Nanobody variants against the ABC transporter protein YhcG

Our target was YhcG, a putative ABC transporter ATP-binding protein from Marinococcus.

The target sequence: MITFDGVTKKFLNHTALENVTIEIPAKGVTGVVGENGSGKSTLLKLAGGLLRPDKGEVTYKGAPVSRKDSSRIAYLSENDHIYAFFRIDELINYQASQFPDFNKQRAYDMLDFMNLDPAQRIKTLSKGNRGRVKIVVTLAREAELLLLDEPLSGLDPIVRRSIIQSLVSFVDVEAQGVLISTHEVSEMDPLLDRVLVLRQQHVLDMEDSEAIREQFGVDTAGWMEHIYARERNVY

The starting nanobody, numbered sequentially rather than by an antibody scheme: QLQLVESGGGLVQAGGSMRLSCAASRNINRWEVGWHRQAPGKQRELVAKILLFFPDYADSVKGRFTISRDNTKNTVYLQMNSLKVEDTAVYYCAAFRRPRGKLYWGQGTQVTVSS

Computed backbone of the complex, before any changes:
């Protein structure tokens, strides 16, 4: 269980999250959905202990999160850059030296799955293939919690499909939790166990994907339209 | 526990079509579900599989067979067109939750293609 209790996070020029109280299951796949600027990246960083809240507390399995939790939590930033001077295999060796939970065989299985040559230099990769390599080194961590910030953003449809396929093929949702941020839910909807909706620095709602289909009779996008309409009429 | 029940098999003339169904006893929306076949005296082979909305096919059936799923019915289908005598086999549904789930099999359904 990842718990936000009255969490506010501010930066010099803006409030990124305001008075967030929510409990997120620590297993399964949670989609963090909202427009750019809604607070998605900040929520993920708080969950991972990469940021401290200005108000409230974030706990993971009942204990306050901190940077110490980096041994149990793997984070993929939207803006992360990988070392361009490495070959892919050199990056894998480096990651294995930095993270005791890094599984090299899993990394190579994923490279083969994505048809990537381990001997290729990262500086020669397309944007799409750099995105695939970022996914490989992140998912090769045997982490309890995976935090993926806009992992599909700016990538062509073929690359996006390969990343989604890798998540389904290599993530054990019975043992691991995943938080995936996105501003477009349609491609990820089949992957999701639950959806958390962010808008304008607030959590609007969270619901199980199965309940959305069964109780509301719509897909996730349709459910989000209802939530947005509800909020317009009240505020 | 998962139970898989195949249906739709039978006798068909070469060049004909047939649709197999695999009904699951519970939600399998994120499971990898596949069709395998075993001809007499042959090893069981993968024919087609589907994970989420991503199908994959054996070379011998590409362009003739289509795997699909209806997640509201917990059912996976195999549409077999342009059937050949060599497609004659017992067809088995299999389901597996990646990466470490138990593999479950159905009882199989006979498909016989006559010339």
């Amino acid at each position: 269980m990842i718990t936000f209790d009255g969490v506010t996070k501010k930066f010099l020029n803006h409030t990124a999250l305001e008075n967030v109280t929510i409990e997120i299951p620590a297993k399964g796949v949670t989609g963090v959905v909202g427009e750019n600027g809604s607070g998605k990246s900040t929520l993920l960083k708080l969950a991972g202990g990469l940021l401290r809240p200005d108000k409230g507390e974030v706990t993971y399995k009942g204990a306050p999160v901190s940077r110490k939790d980096s041994s149990r939590i793997a984070y993929l930033s939207e803006n992360d850059h990988i070392y361009a001077f490495f070959r892919i295999d050199e990056l894998i060796n480096y990651q294995a030296s930095q993270f005791p939970d890094f599984n090299k065989q899993r990394a190579y299985d994923m490279l083969d799955f994505m048809n990537l040559d381990p001997a290729q230099r990262i500086k020669t990769l397309s944007k799409g293939n750099r995105g695939r390599v970022k996914i490989v080194v992140t998912l090769a961590r045997e982490a309890e919690l995976l935090l993926l910030d806009e992992p599909l953003s700016g990538l062509d449809p073929i690359v996006r499909r390969s990343i989604i396929q890798s998540l389904v093929s290599f993530v054990d949702v019975e043992a691991q939790g995943v938080l995936i941020s996105t501003h477009e839910v349609s491609e990820m909807d089949p992957l999701l166990d639950r959806v958390l909706v962010l808008r304008q620095q607030h959590v609007l709602d969270m619901e199980d994907s199965e309940a959305i289909r069964e109780q509301f009779g719509v897909d996730t996008a349709g459910w989000m339209e209802h939530i947005y309409a509800r909020e317009r009429n009240v505020y | 526990q998962l139970q898989l029940v195949e249906s739709g098999g039978g006798l068909v003339q070469a060049g004909g079509s047939m649709r197999l169904s695999c009904a699951a006893s519970r939600n399998i929306n994120r499971w990898e579900v596949g069709w395998h076949r075993q001809a007499p005296g042959k090893q069981r082979e993968l024919v087609a599989k589907i994970l989420l909305f991503f199908p994959d096919y054996a070379d011998s059936v590409k362009g003739r067979f289509t795997i699909s799923r209806d997640n509201t019915k917990n059912t996976v289908y195999l549409q077999m067109n342009s059937l050949k005598v060599e497609d004659t086999a017992v067809y088995y549904c299999a389901a597996f939750r990646r990466p470490r789930g138990k593999l479950y099999w159905g009882q199989g359904t006979q498909v016989t293609v006559s010339s």

All the structures and outcomes here were computed, so take them as plausible predictions that no experiment has checked.

We began with R30Y. In the nanobody's CDR1, Arg30 lay against the target's Leu191, hydrogen-bonded to its backbone and formed a salt bridge with Asp193. The variant was predicted to bind less strongly than the starting design, our incumbent. It could not be placed reliably, but tyrosine lacks the positive charge that presumably suited Asp193.

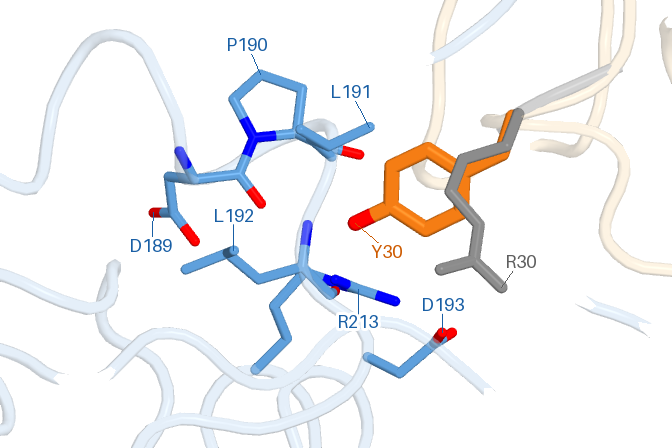
R30Y laid onto the incumbent's pose, with the old side chain gray, the new one orange, and target residues including Leu191 and Asp193 blue. Only one of the repeated predictions is pictured each time, with dashes for its possible hydrogen bonds; the text follows the consensus of the predictions, so the two can differ.

Round two tried P99S in CDR3, where the proline rested against the target's Asp172. The change hurt predicted binding. No dependable arrangement emerged, so we could only infer that a polar serine suited this spot less than a compact, nonpolar residue.

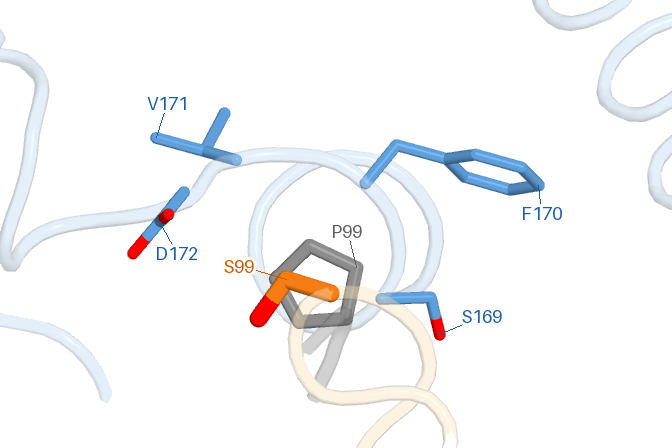
P99S beside target residues Ser169, Phe170, Val171 and Asp172.

Next came F96L, at a CDR3 phenylalanine with no consistent target contact. The nanobody bearing it was expected to stick about as well as the incumbent, which stayed. Its placement was uncertain, though the tie suggested that the aromatic ring mattered little.

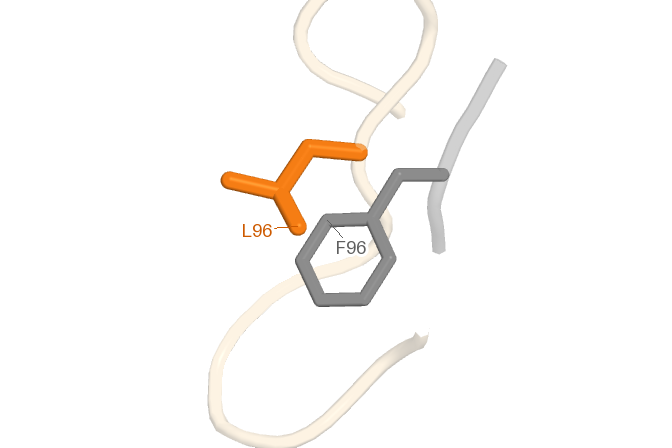
F96L, with no target residue near enough to draw.

Round four combined R30N and P99Q, replacing the arginine that held the target's Leu191 and Asp193 and the proline that met Asp172. What followed was a loss of predicted binding. The new contacts were unresolved, and since both positions had already proved sensitive, either mutation could have been responsible.

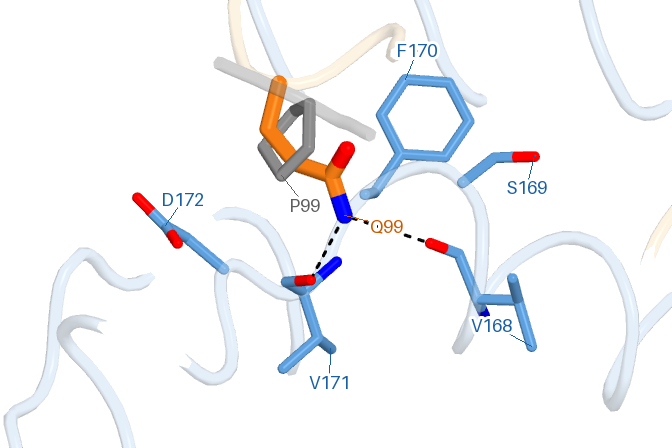
P99Q alongside the target stretch from Val168 to Asp172.

Then we had N27H with N29W in CDR1. Asn27 grazed the target's Glu210 and Arg213, and Asn29 just reached Arg213. In the prediction, this variant seemed to bind less strongly than the incumbent. It had no clear position on the target; the rings may have been too bulky, but we could not separate their effects.

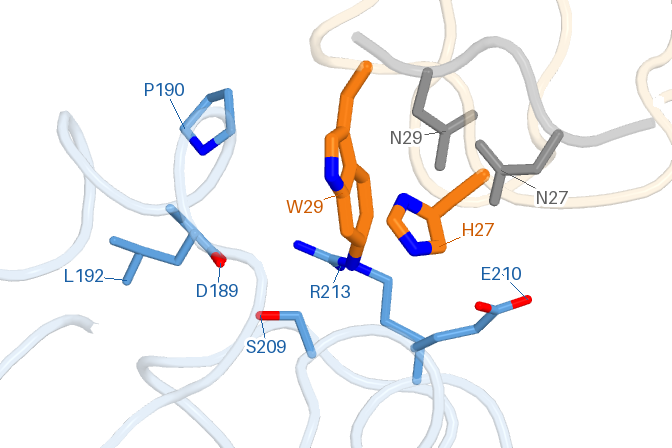
N27H and N29W near target residues Pro190, Glu210 and Arg213.

Round six was R98K, at a CDR3 arginine that leaned on the target's Ser169. The change was neutral for modelled binding and was not kept. Lysine met the same serine, so one long, positive side chain apparently stood in for another.

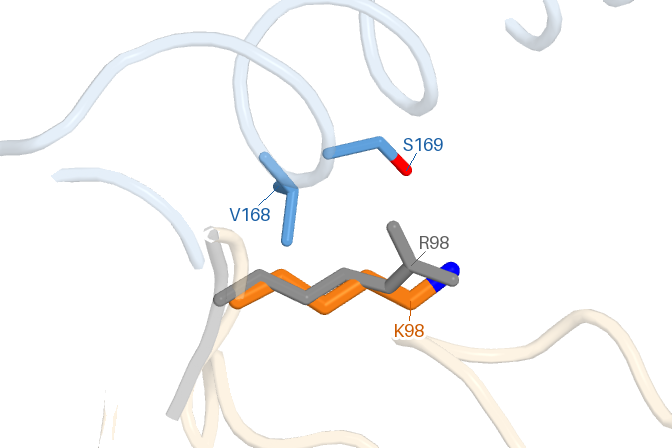
R98K with target residues Val168 and Ser169.

Round seven paired N27Q with R30Y. The nanobody's Asn27 had skimmed Glu210 and Arg213, while its Arg30 engaged Leu191 and Asp193. This binder was predicted to stick less well than the incumbent. Its contacts were uncertain, but R30Y alone had been unfavorable, and glutamine evidently did not rescue it.

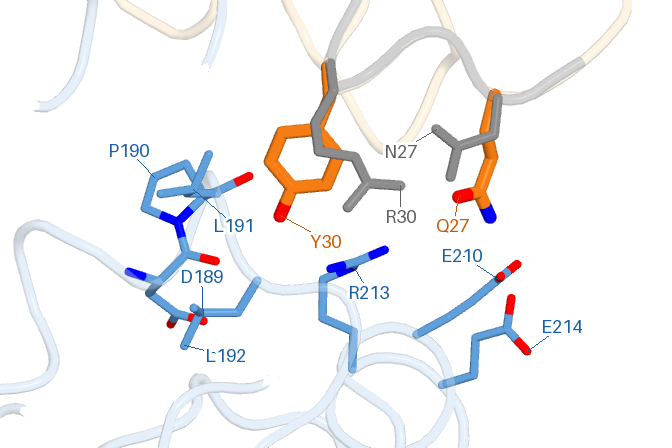
N27Q and R30Y laid onto the incumbent's pose, near target residues Leu191, Glu210 and Arg213.

In round eight, N29Q lengthened the CDR1 side chain that brushed the target's Arg213. There was essentially no net effect on computed binding, and the incumbent stayed. Glutamine made only glancing contact with Pro190 and Arg213, probably too little to matter.

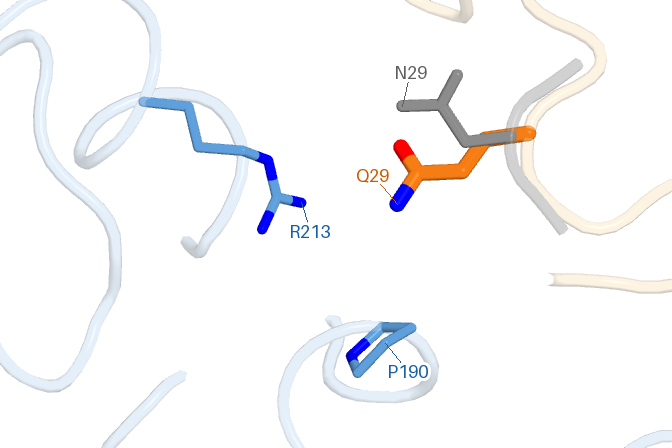
N29Q with target residues Pro190 and Arg213.

Round nine tried R100G. This CDR3 arginine formed a salt bridge with the target's Asp172, while also sitting near the target's positive Arg106. The variant was predicted to bind less strongly than the incumbent. We had no trustworthy structure, but losing the side chain and loosening the loop may have outweighed any relief from repulsion.

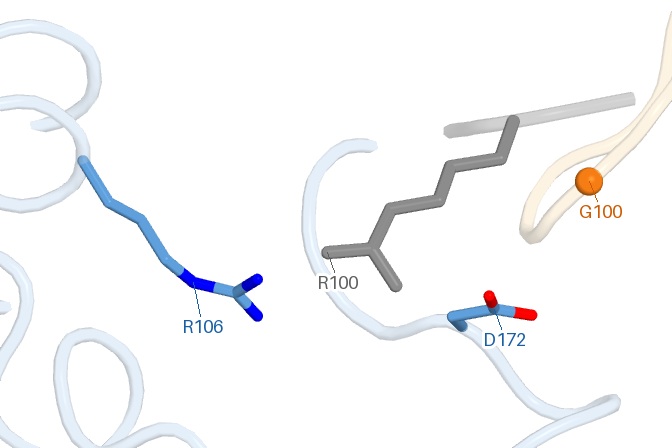
R100G laid onto the incumbent's pose, with target residues Arg106 and Asp172.

Round ten brought N29K and F53I. Asn29 only brushed the target's Arg213, and Phe53, in CDR2, lay against the target's Pro190. The pair helped predicted binding and became the incumbent. Lys29 hydrogen-bonded to the backbone of Leu192, despite the like charge of Arg213 nearby, and Ile53 kept the Pro190 contact. Elsewhere, the nanobody's Arg30 gained contact with Val173, and its Arg97 settled against Glu174 and formed a salt bridge with Asp172, while Arg100 lost its own. The new hydrogen bond plausibly contributed, though neither mutation was tested alone.

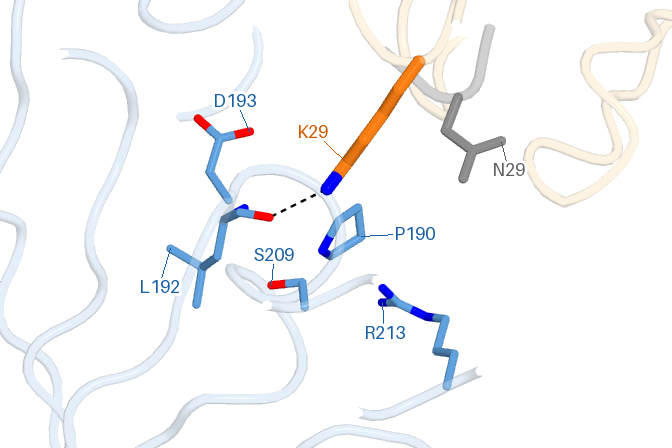
N29K among target residues Pro190, Leu192, Asp193 and Arg213.

On that background came K29R and P99A, replacing the lysine bonded to the target's Leu192 and the proline against Asp172. This nanobody was predicted to stick far better than the incumbent, and took its place. Arg29 hydrogen-bonded to the backbone of Pro190 and formed a salt bridge with Asp193. Ala99 still touched Asp172 and added a backbone-to-backbone hydrogen bond with Ser169. The nanobody's Arg30 also reached Val168, its Leu51 met Gln165, and its Pro55 backbone bonded to Arg161, while Arg97 eased off Glu174 and Arg100 moved away from the target's Arg106.

Both mutations made chemical sense. Arginine can donate hydrogen bonds in several directions, and alanine stays small and nonpolar while offering the backbone NH that proline lacks. Serine had offered that NH too, so it was unlikely to be the whole story, and the credit belonged to the pair.

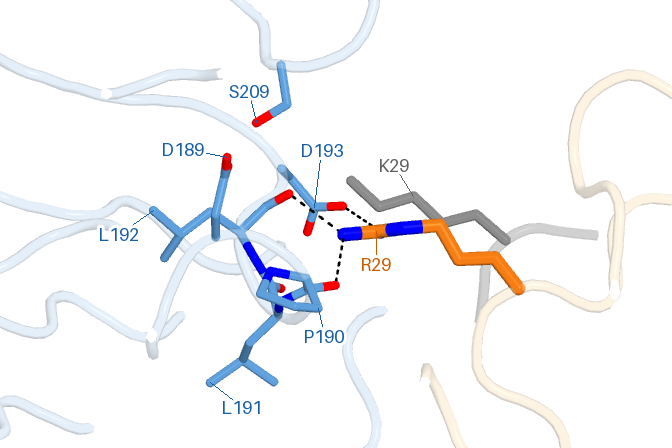
K29R near target residues Pro190, Leu192 and Asp193.

Round twelve was L51G, at a CDR2 leucine lying against Gln165 and Val168 on a target helix. A large impairment of predicted binding followed. The variant could not be positioned with any certainty. Glycine has no side chain to cover that helix, so the likely cost was lost hydrophobic contact, perhaps along with a floppier loop.

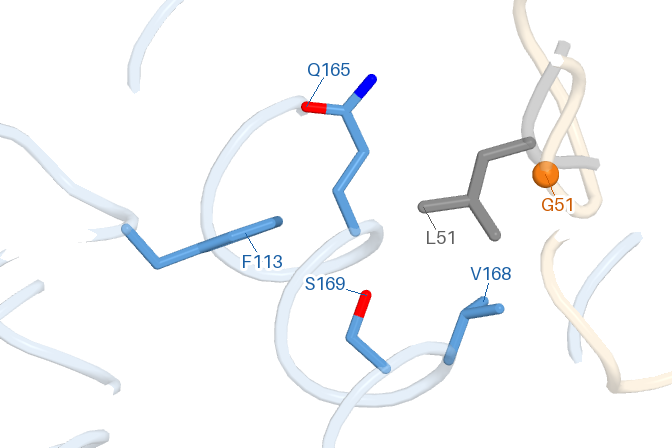
L51G with target residues Phe113, Gln165, Val168 and Ser169.

Next were L52I and R98Q. Leu52 touched the target's Val168, and Arg98 by now lay across Phe113, Ser169 and Phe170. The variant's modelled binding was far weaker than the incumbent's. Its contacts could not be established. Branching closer to the backbone at 52, or losing length and charge at 98, might each have spoiled the fit.

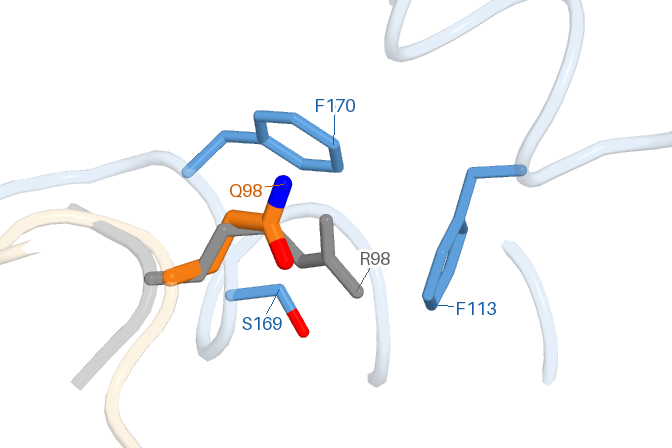
R98Q beside target residues Phe113, Ser169 and Phe170.

Round fourteen made the single mutation R98F, at that same arginine against the target's Phe113, Ser169 and Phe170. It hurt predicted binding badly. Phenylalanine touched the same residues, so the local contacts did not explain the drop. Elsewhere, however, the nanobody's Pro55 lost its bond to Arg161, its Arg97 lost the salt bridge to Glu174, and its Arg100 no longer rested on Asp172. Perhaps the rigid, uncharged ring shifted how the loops sat.

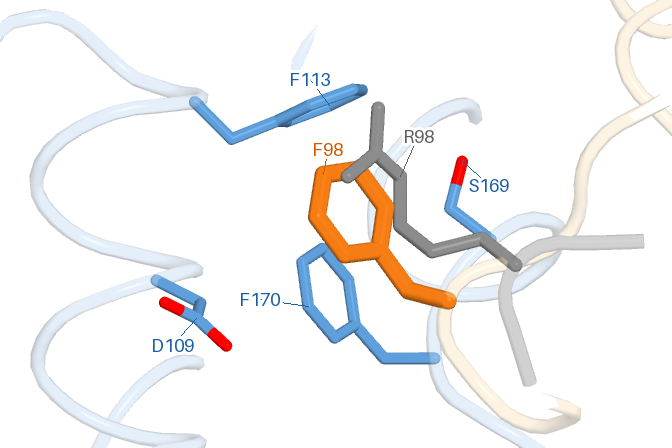
R98F with target residues Asp109, Phe113, Ser169 and Phe170.

Round fifteen tried R97Y, at the CDR3 arginine paired with the target's Glu174. The binder bearing it was expected to stick better, and became the incumbent. Tyr97 lay against Asp172 and hydrogen-bonded both to it and to the backbone of Val173. Meanwhile, the nanobody's Arg26 picked up a salt bridge with Glu174, and its Ala99 gained contact with Phe170. A ring tipped with a hydroxyl apparently suited this target loop, particularly with another arginine available for the glutamate.

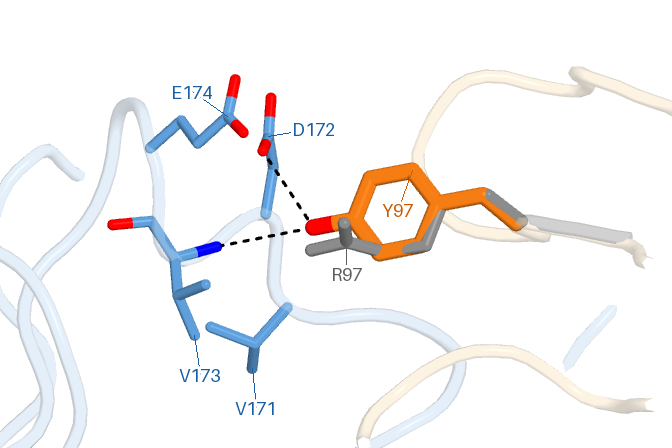
R97Y alongside target residues Val171, Asp172, Val173 and Glu174.

Then came R30H with I53F. Arg30 touched the target's Val168 and Val173, bonded to the Leu191 backbone and paired with Asp193, while Ile53 sat on Pro190. The result was impaired binding in the prediction. His30 kept the valine contacts and hydrogen-bonded to Asp193, but lacked the salt bridge and the backbone bond; Phe53 still met Pro190. The shorter, mostly neutral histidine was a plausible cause, although this round did not isolate it.

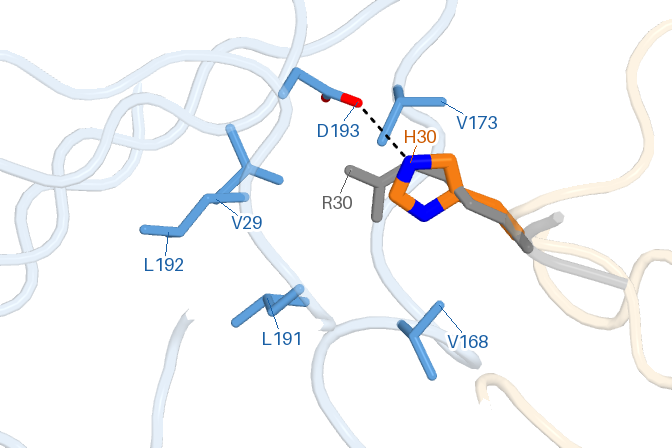
R30H among target residues Val168, Val173, Leu191 and Asp193.

Round seventeen was R26K, at the CDR1 arginine that formed a salt bridge with the target's Glu174. The variant was predicted to bind about as strongly as the incumbent, which was retained. Lysine made no lasting target contact, suggesting that this salt bridge contributed little.

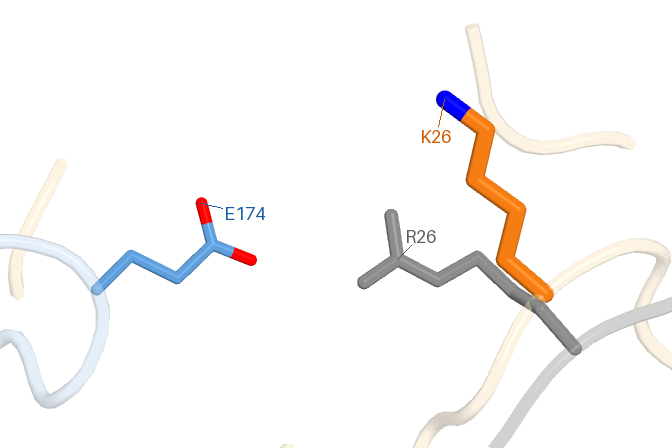
R26K with target residue Glu174.

The best design overall was therefore the one from round fifteen, carrying N29R, F53I, R97Y and P99A relative to the start. It was predicted to bind far better than the starting nanobody, and its interface was modelled with confidence.

Its sequence: QLQLVESGGGLVQAGGSMRLSCAASRNIRRWEVGWHRQAPGKQRELVAKILLIFPDYADSVKGRFTISRDNTKNTVYLQMNSLKVEDTAVYYCAAFYRARGKLYWGQGTQVTVSS

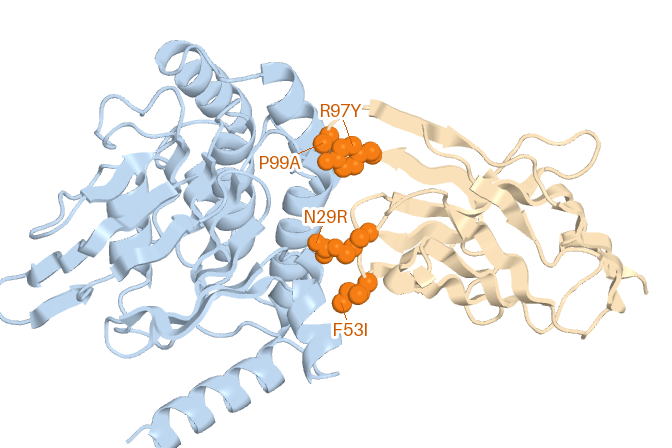
The whole final complex, with the target pale blue, the nanobody pale orange, and side chains that differ from the start as orange spheres.

So what did this target want? In CDR1, the predictions favored arginines at 29 and 30, long and positive enough to reach both the target's Asp193 and its backbone from Pro190 to Leu192. In CDR2, they favored a hydrophobic surface, with Leu51, Leu52, Ile53 and Phe54 covering the target's Pro190 and its helix from Arg161 to Val168, although Phe54 was never varied.

In CDR3, they favored tyrosine at 97 against the target's Asp172 and Val173, a long, positive side chain at 98 near Ser169, a small, nonpolar alanine at 99, and arginine at 100 facing Asp172 and Glu174. Conservative swaps at nanobody positions 26 and 96 made little difference. The predictions argued against replacing Arg30, putting glycine at 51 or 100, placing phenylalanine at 98, or bringing a polar side chain such as serine to 99.